The starting design is a helical minibinder of 88 residues, and its target is a glutaredoxin from Bacillaceae.

Target sequence: MKNVKLYTQPACPPCEFVKNYFQMHEITYELLNIKENTAARNELINEHQSMSTPTIVIDGEVIIGFEKERIDELLEITS

Starting binder sequence: QSQRERLLAQFESQARMFERALRELDGIRDPDERRERFEALDFQGELIELRVQRMAAVDPQLAASLRSREERLMRALRTHPGYAEVFQ

This is the structural model for those sequences.
Amino acid sequence: MKNVKLYTQPACPPCEFVKNYFQMHEITYELLNIKENTAARNELINEHQSMSTPTIVIDGEVIIGFEKERIDELLEITS
Amino acid sequence: QSQRERLLAQFESQARMFERALRELDGIRDPDERRERFEALDFQGELIELRVQRMAAVDPQLAASLRSREERLMRALRTHPGYAEVFQ
Repeated sequence: MKNVKLYTQPACPPCEFVKNYFQMHEITYELLNIKENTAARNELINEHQSMSTPTIVIDGEVIIGFEKERIDELLEITS
Repeated sequence: QSQRERLLAQFESQARMFERALRELDGIRDPDERRERFEALDFQGELIELRVQRMAAVDPQLAASLRSREERLMRALRTHPGYAEVFQ
């Protein structure tokens, strides 16, 4: 089972797209809203060196934005 | 070089998200949902300001070139008719 984190912020259409993509492919993930969760915001900035949402972390591999091919490869999603 | 392009792209992405969310406010009828959208926009504005501030340490010329747009975005939010009702 892959460890998947999705960092989001409110009013973020690309974030909603990723949520739908993960749900469509039945991906289990931890949803981290950086407005409501200060620890997640600090983790995004300090551990993943990102200020952007969506940011996706899959078993420690940081993906800023929706890079479909890399995401599919890491999650073993068949296209 | 590629760092400058990445920083600019990330700023543009956040700015477009902010502008879209601001335009959509007039279509939100529920008072609680409108308040949440203003709070979301205020947070997004803080991220935009922080982004330009951190950018100044790495690429001062790029940061300087984005200041006027940053200021226009913040003014558009703060002068919006409903803003004062949420943050006063």

All structures and outcomes described here are computed, and none comes from an experiment. The binder meets the target with its first two helices. On helix 1, Q14 hydrogen-bonds to target Q9, M17 rests against Q9, A11 and C12, and R20 lies against P13. On helix 2, R37 and A40 touch target A11 and P10 respectively, and Q44 hydrogen-bonds to the backbone of both. Binder F43 sits among target I34, K35 and R41, while L50 and R51 meet target M51. R51 also forms hydrogen bonds to the M51 backbone and to S52. Each variant is built on the best design so far, the incumbent, and compared with it.

The first variant, R6S/Q44H, scores far below the starting design. Binder R6 has no lasting contact with the target, whereas Q44 bonds to the backbone of target P10 and A11. The model cannot place the variant reliably, and this pair alone does not show which mutation is responsible.

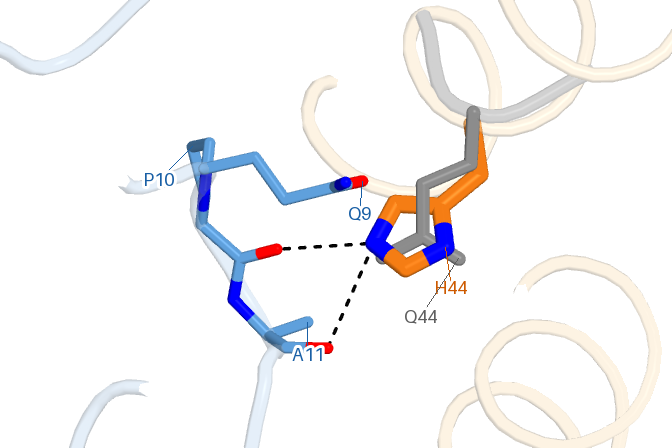
Q44H beside target Q9, P10 and A11, with the old side chain in gray, the new one in orange and target residues in blue. Each close-up shows one of several predicted models, with close polar atoms joined by dashes; the discussion ignores those that don't recur across predictions.

Q14E/R20E is predicted to weaken binding greatly, leaving the binder's position uncertain. Both mutations put negative charge on helix 1, where Q14 bonded to target Q9 and R20 covered P13. Glutamate lacks the hydrogen-bond donor of glutamine and is costly to bury, which may contribute.

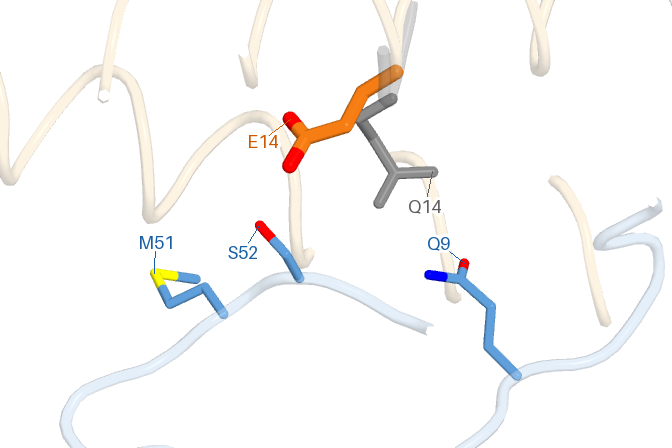
Q14E laid onto the incumbent's pose, with target Q9, M51 and S52.

With Q14E/M17Q, predicted binding is also sharply reduced, and no dependable arrangement emerges. The pair alters both the bond to target Q9 and the methionine lying over Q9, A11 and C12. Q14E is common to this variant and the previous one, which makes it a suspect, although it is never tested alone.

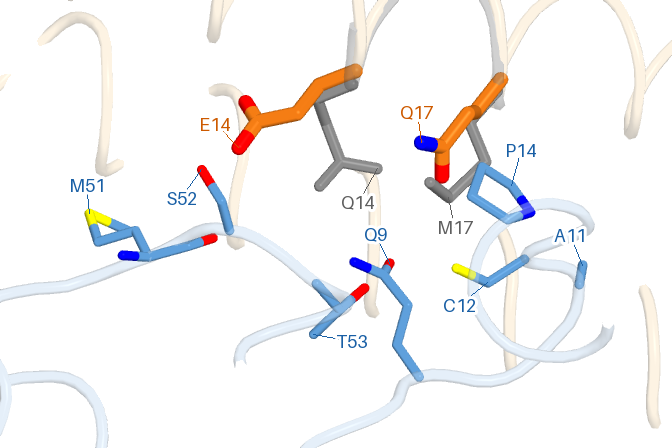
M17Q and Q14E laid onto the incumbent's pose, with target Q9, A11, C12, P14, M51, S52 and T53.

Q44H by itself is much less likely to bind, by the model, so it suffices to explain the first result. The complex is too uncertain to assign new contacts. In this background, a rigid imidazole may be unable to reproduce the bonds that flexible glutamine makes to the backbone of target P10 and A11.

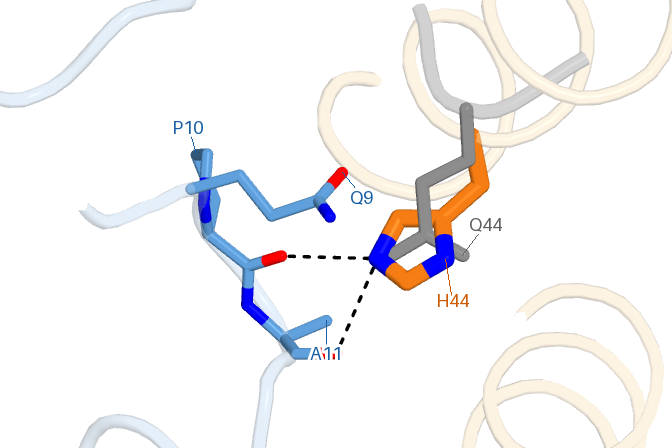
Q44H with target Q9, P10 and A11.

F43G scores far below the incumbent and has no well-defined placement. It removes the ring that lies against target I34, K35 and R41. Lost nonpolar contact is a likely cause, and glycine may also loosen helix 2.

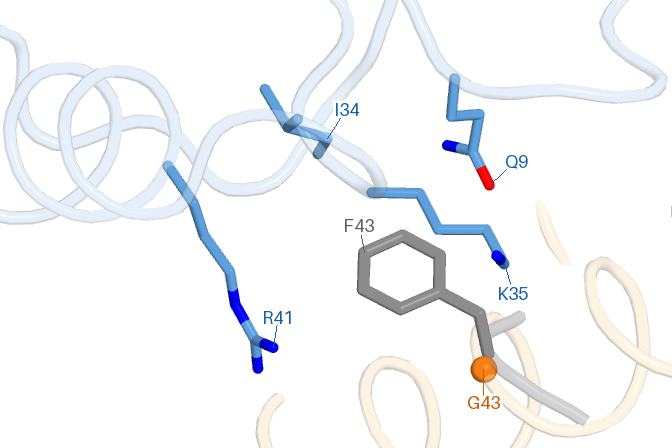
F43G laid onto the incumbent's pose, with target Q9, I34, K35 and R41.

R51I is predicted to strengthen binding greatly and becomes the incumbent. Isoleucine keeps the contact with target M51 but gives up arginine's hydrogen bonds to its backbone and to S52. Binder Q10 and Q14 now bond to the M51 backbone, and Q10 also rests against S52. Meanwhile, binder M17 loses target Q9, and Q44 loses its bond to P10. The compact hydrophobic side chain appears to suit the methionine while leaving its backbone free for helix 1.

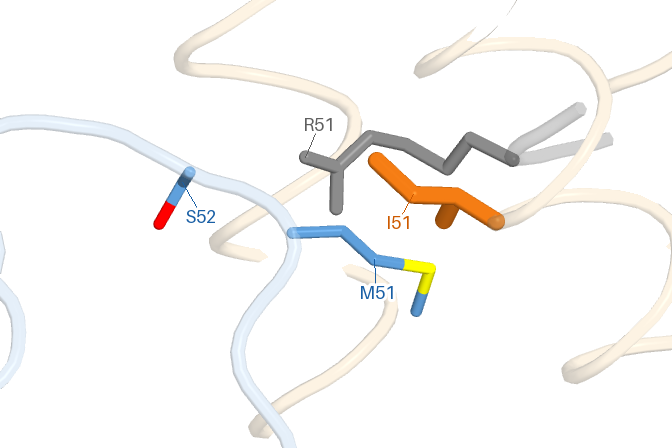
R51I with target M51 and S52.

On this background, M17Q/Q44H plainly improves predicted binding, and both mutations are carried forward. M17 was left touching only target C12; Q17 keeps that contact, adds P14 and hydrogen-bonds to the T53 backbone. Q44 only grazed target Q9, P10 and A11, whereas H44 lies against Q9 and A11 and bonds to Q9 and the A11 backbone. Binder Q14 gains contact with target S52 and F43 with Q9, while R37 largely withdraws from A11.

Neither mutation can take the credit alone, and both appeared earlier in variants that scored poorly. One reading is that R51I had already loosened the hold of Q44, so histidine now has less to displace.

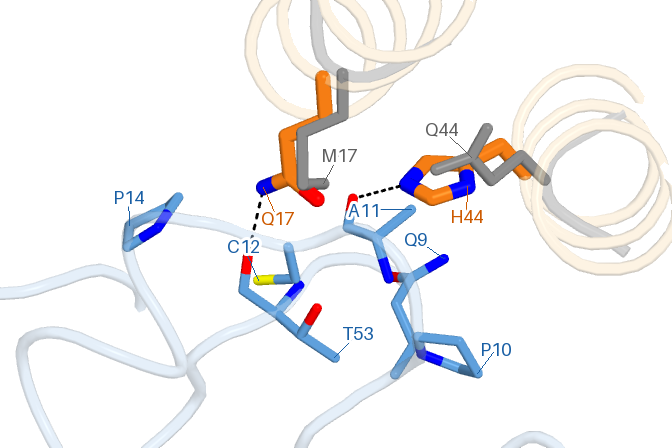
M17Q and Q44H with target Q9, P10, A11, C12, P14 and T53.

S65E leaves predicted binding essentially unchanged and is not retained. The position is on helix 3, where neither serine nor glutamate engages the target.

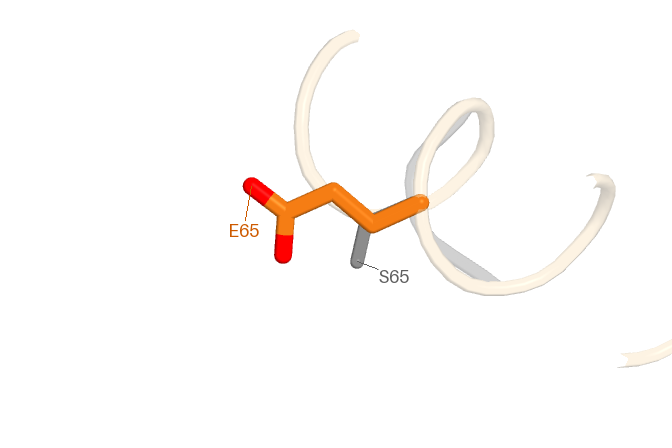
S65E, with no target residue near enough to draw.

E46Q scores far below the incumbent. On helix 2, E46 only brushes target R41, and Q46 has no persistent contact. Binder Q14 also loses target S52, and H44 no longer rests against A11. Such slight direct contact does not explain the size of the effect, but attraction between the glutamate and R41 may help orient the binder.

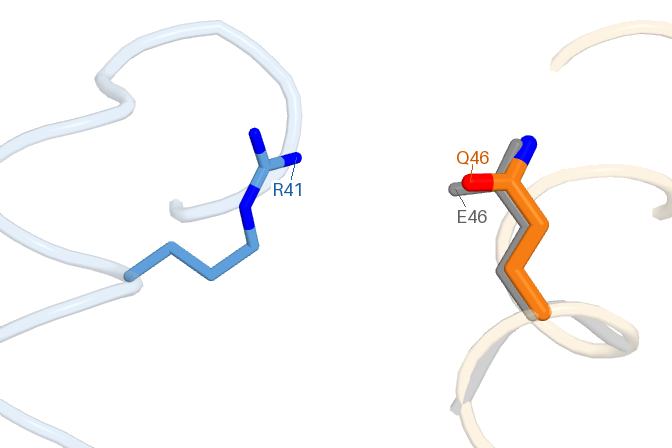
E46Q with target R41.

For R37M/P81E, the prediction is about the same as for the incumbent, which stays. Methionine skims target A11 just as arginine did, and binder loop position 81 stays clear of the interface with either residue.

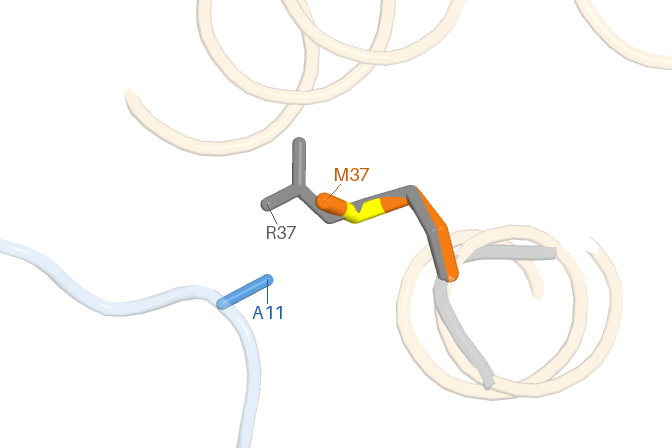
R37M with target A11.

H80M likewise makes no appreciable difference to predicted binding and is set aside. Neither side chain at this loop position makes steady contact with the target.

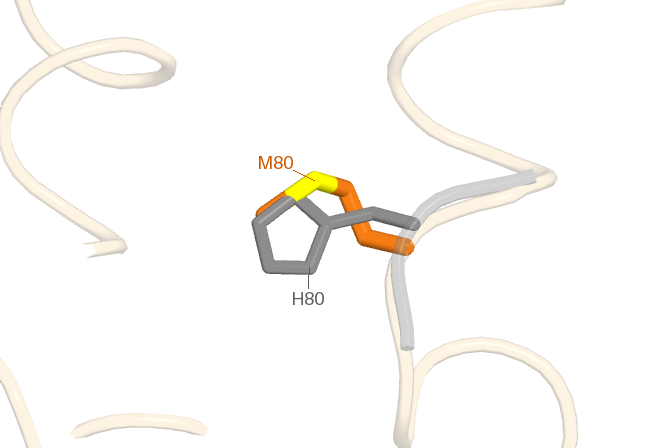
H80M, with no target residue within drawing range.

R20Y/R37V scores level with the incumbent and is not kept. Tyrosine takes over the contact with target P13, suggesting that an aromatic ring can cover the proline as well as arginine's long chain does. Valine drops the marginal contact with A11 at no evident cost.

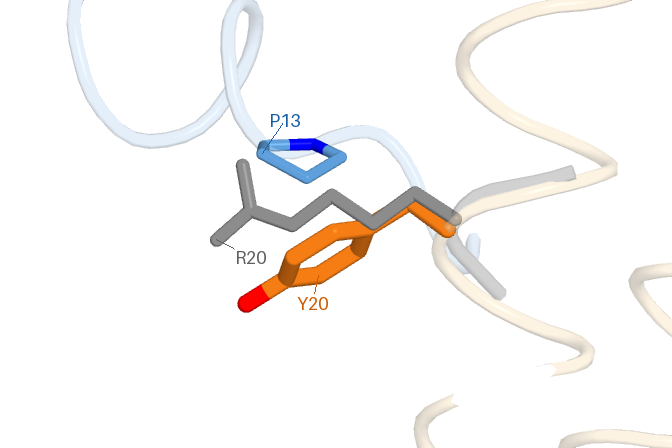
R20Y with target P13.

By the model, L47R makes binding far less likely, and the binder cannot be positioned with confidence. L47, on helix 2, only lightly touches target Q9, I34 and M51, but it sits between them. A long, charged side chain probably crowds this partly nonpolar space.

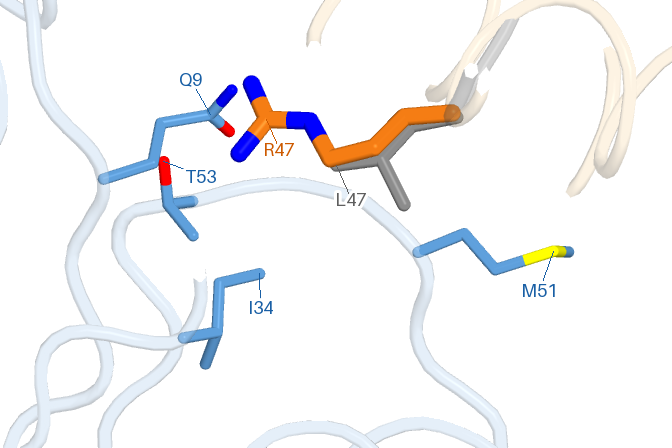
L47R laid onto the incumbent's pose, with target Q9, I34, M51 and T53.

Predicted binding holds steady with S13A/R37N, so the incumbent remains. Binder S13 grazes target S52 and T53, alanine grazes only S52, and N37 lets go of A11. These peripheral contacts seem to add little.

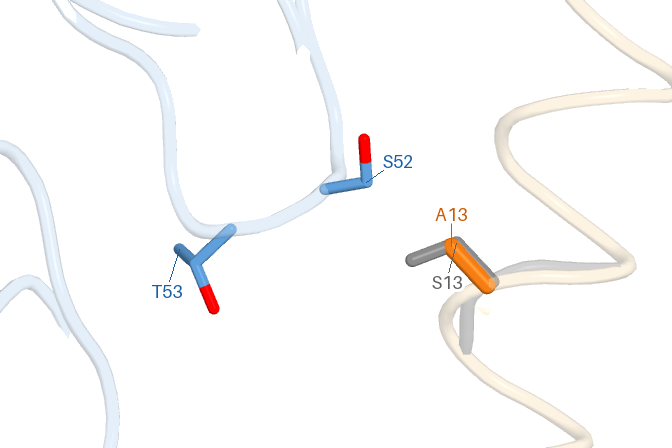
S13A with target S52 and T53.

R54I is predicted to weaken binding severely, with no reliable docking. Binder R54 lies against target M51 from helix 2. Isoleucine may be too short to reach it from here, and it cannot offer a charged tip to the polar target residues nearby.

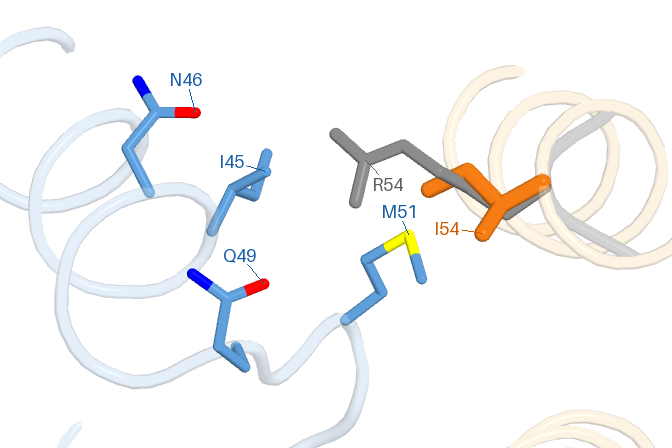
R54I laid onto the incumbent's pose, with target I45, N46, Q49 and M51.

I51Y falls far below the incumbent in the prediction, and its placement is unresolved. Tyrosine replaces the isoleucine against target M51 with a bulky, rigid ring. As arginine also scored well below isoleucine here, larger side chains may obstruct the approach of binder Q10 and Q14.

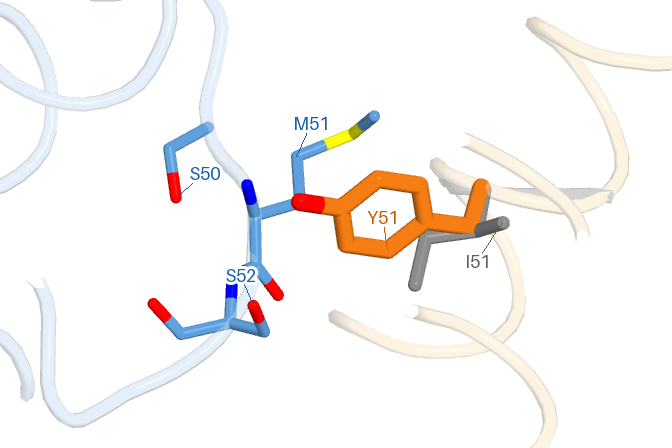
I51Y laid onto the incumbent's pose, with target S50, M51 and S52.

The best design overall is therefore M17Q/Q44H/R51I, which has a confidently modelled interface and is predicted to bind far better than the start.

Final binder sequence: QSQRERLLAQFESQARQFERALRELDGIRDPDERRERFEALDFHGELIELIVQRMAAVDPQLAASLRSREERLMRALRTHPGYAEVFQ

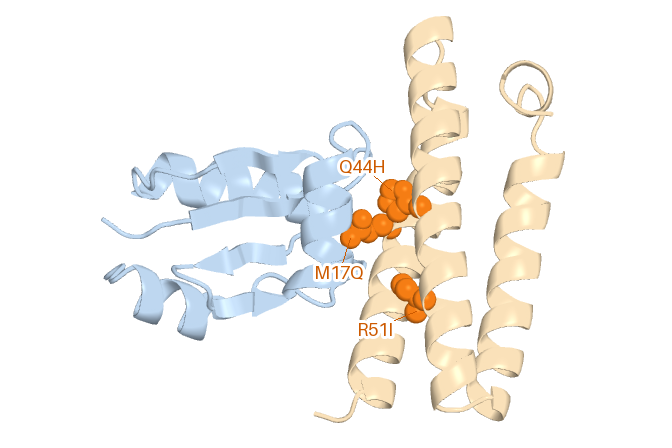
The final complex, with the target in pale blue, the binder in pale orange and side chains that differ from the start as orange spheres.

The predictions favor a binder that covers target M51 with nonpolar contacts and hydrogen-bonds to the exposed loop backbone. Binder position 51 does best with compact isoleucine, supported by the long arginine at 54 and the leucine at 47. Neutral glutamines at 10, 14 and 17 reach the backbone of target M51 and T53. Histidine at 44 serves target Q9 and A11, but is favored only in the company of I51 and Q17. Position 43 calls for a large hydrophobic group against target Q9, I34, K35 and R41, and position 46 for a negative charge near R41. A40 meets target P10, and either arginine or tyrosine at 20 can cover P13.

The model disfavors arginine or tyrosine at 51, arginine at 47, isoleucine at 54, glycine at 43 and loss of the charge at 46. Glutamate at 14 is best avoided too, although that evidence comes only from paired mutations. Binder positions 13, 37, 65, 80 and 81 tolerate the substitutions tried, with no predicted gain.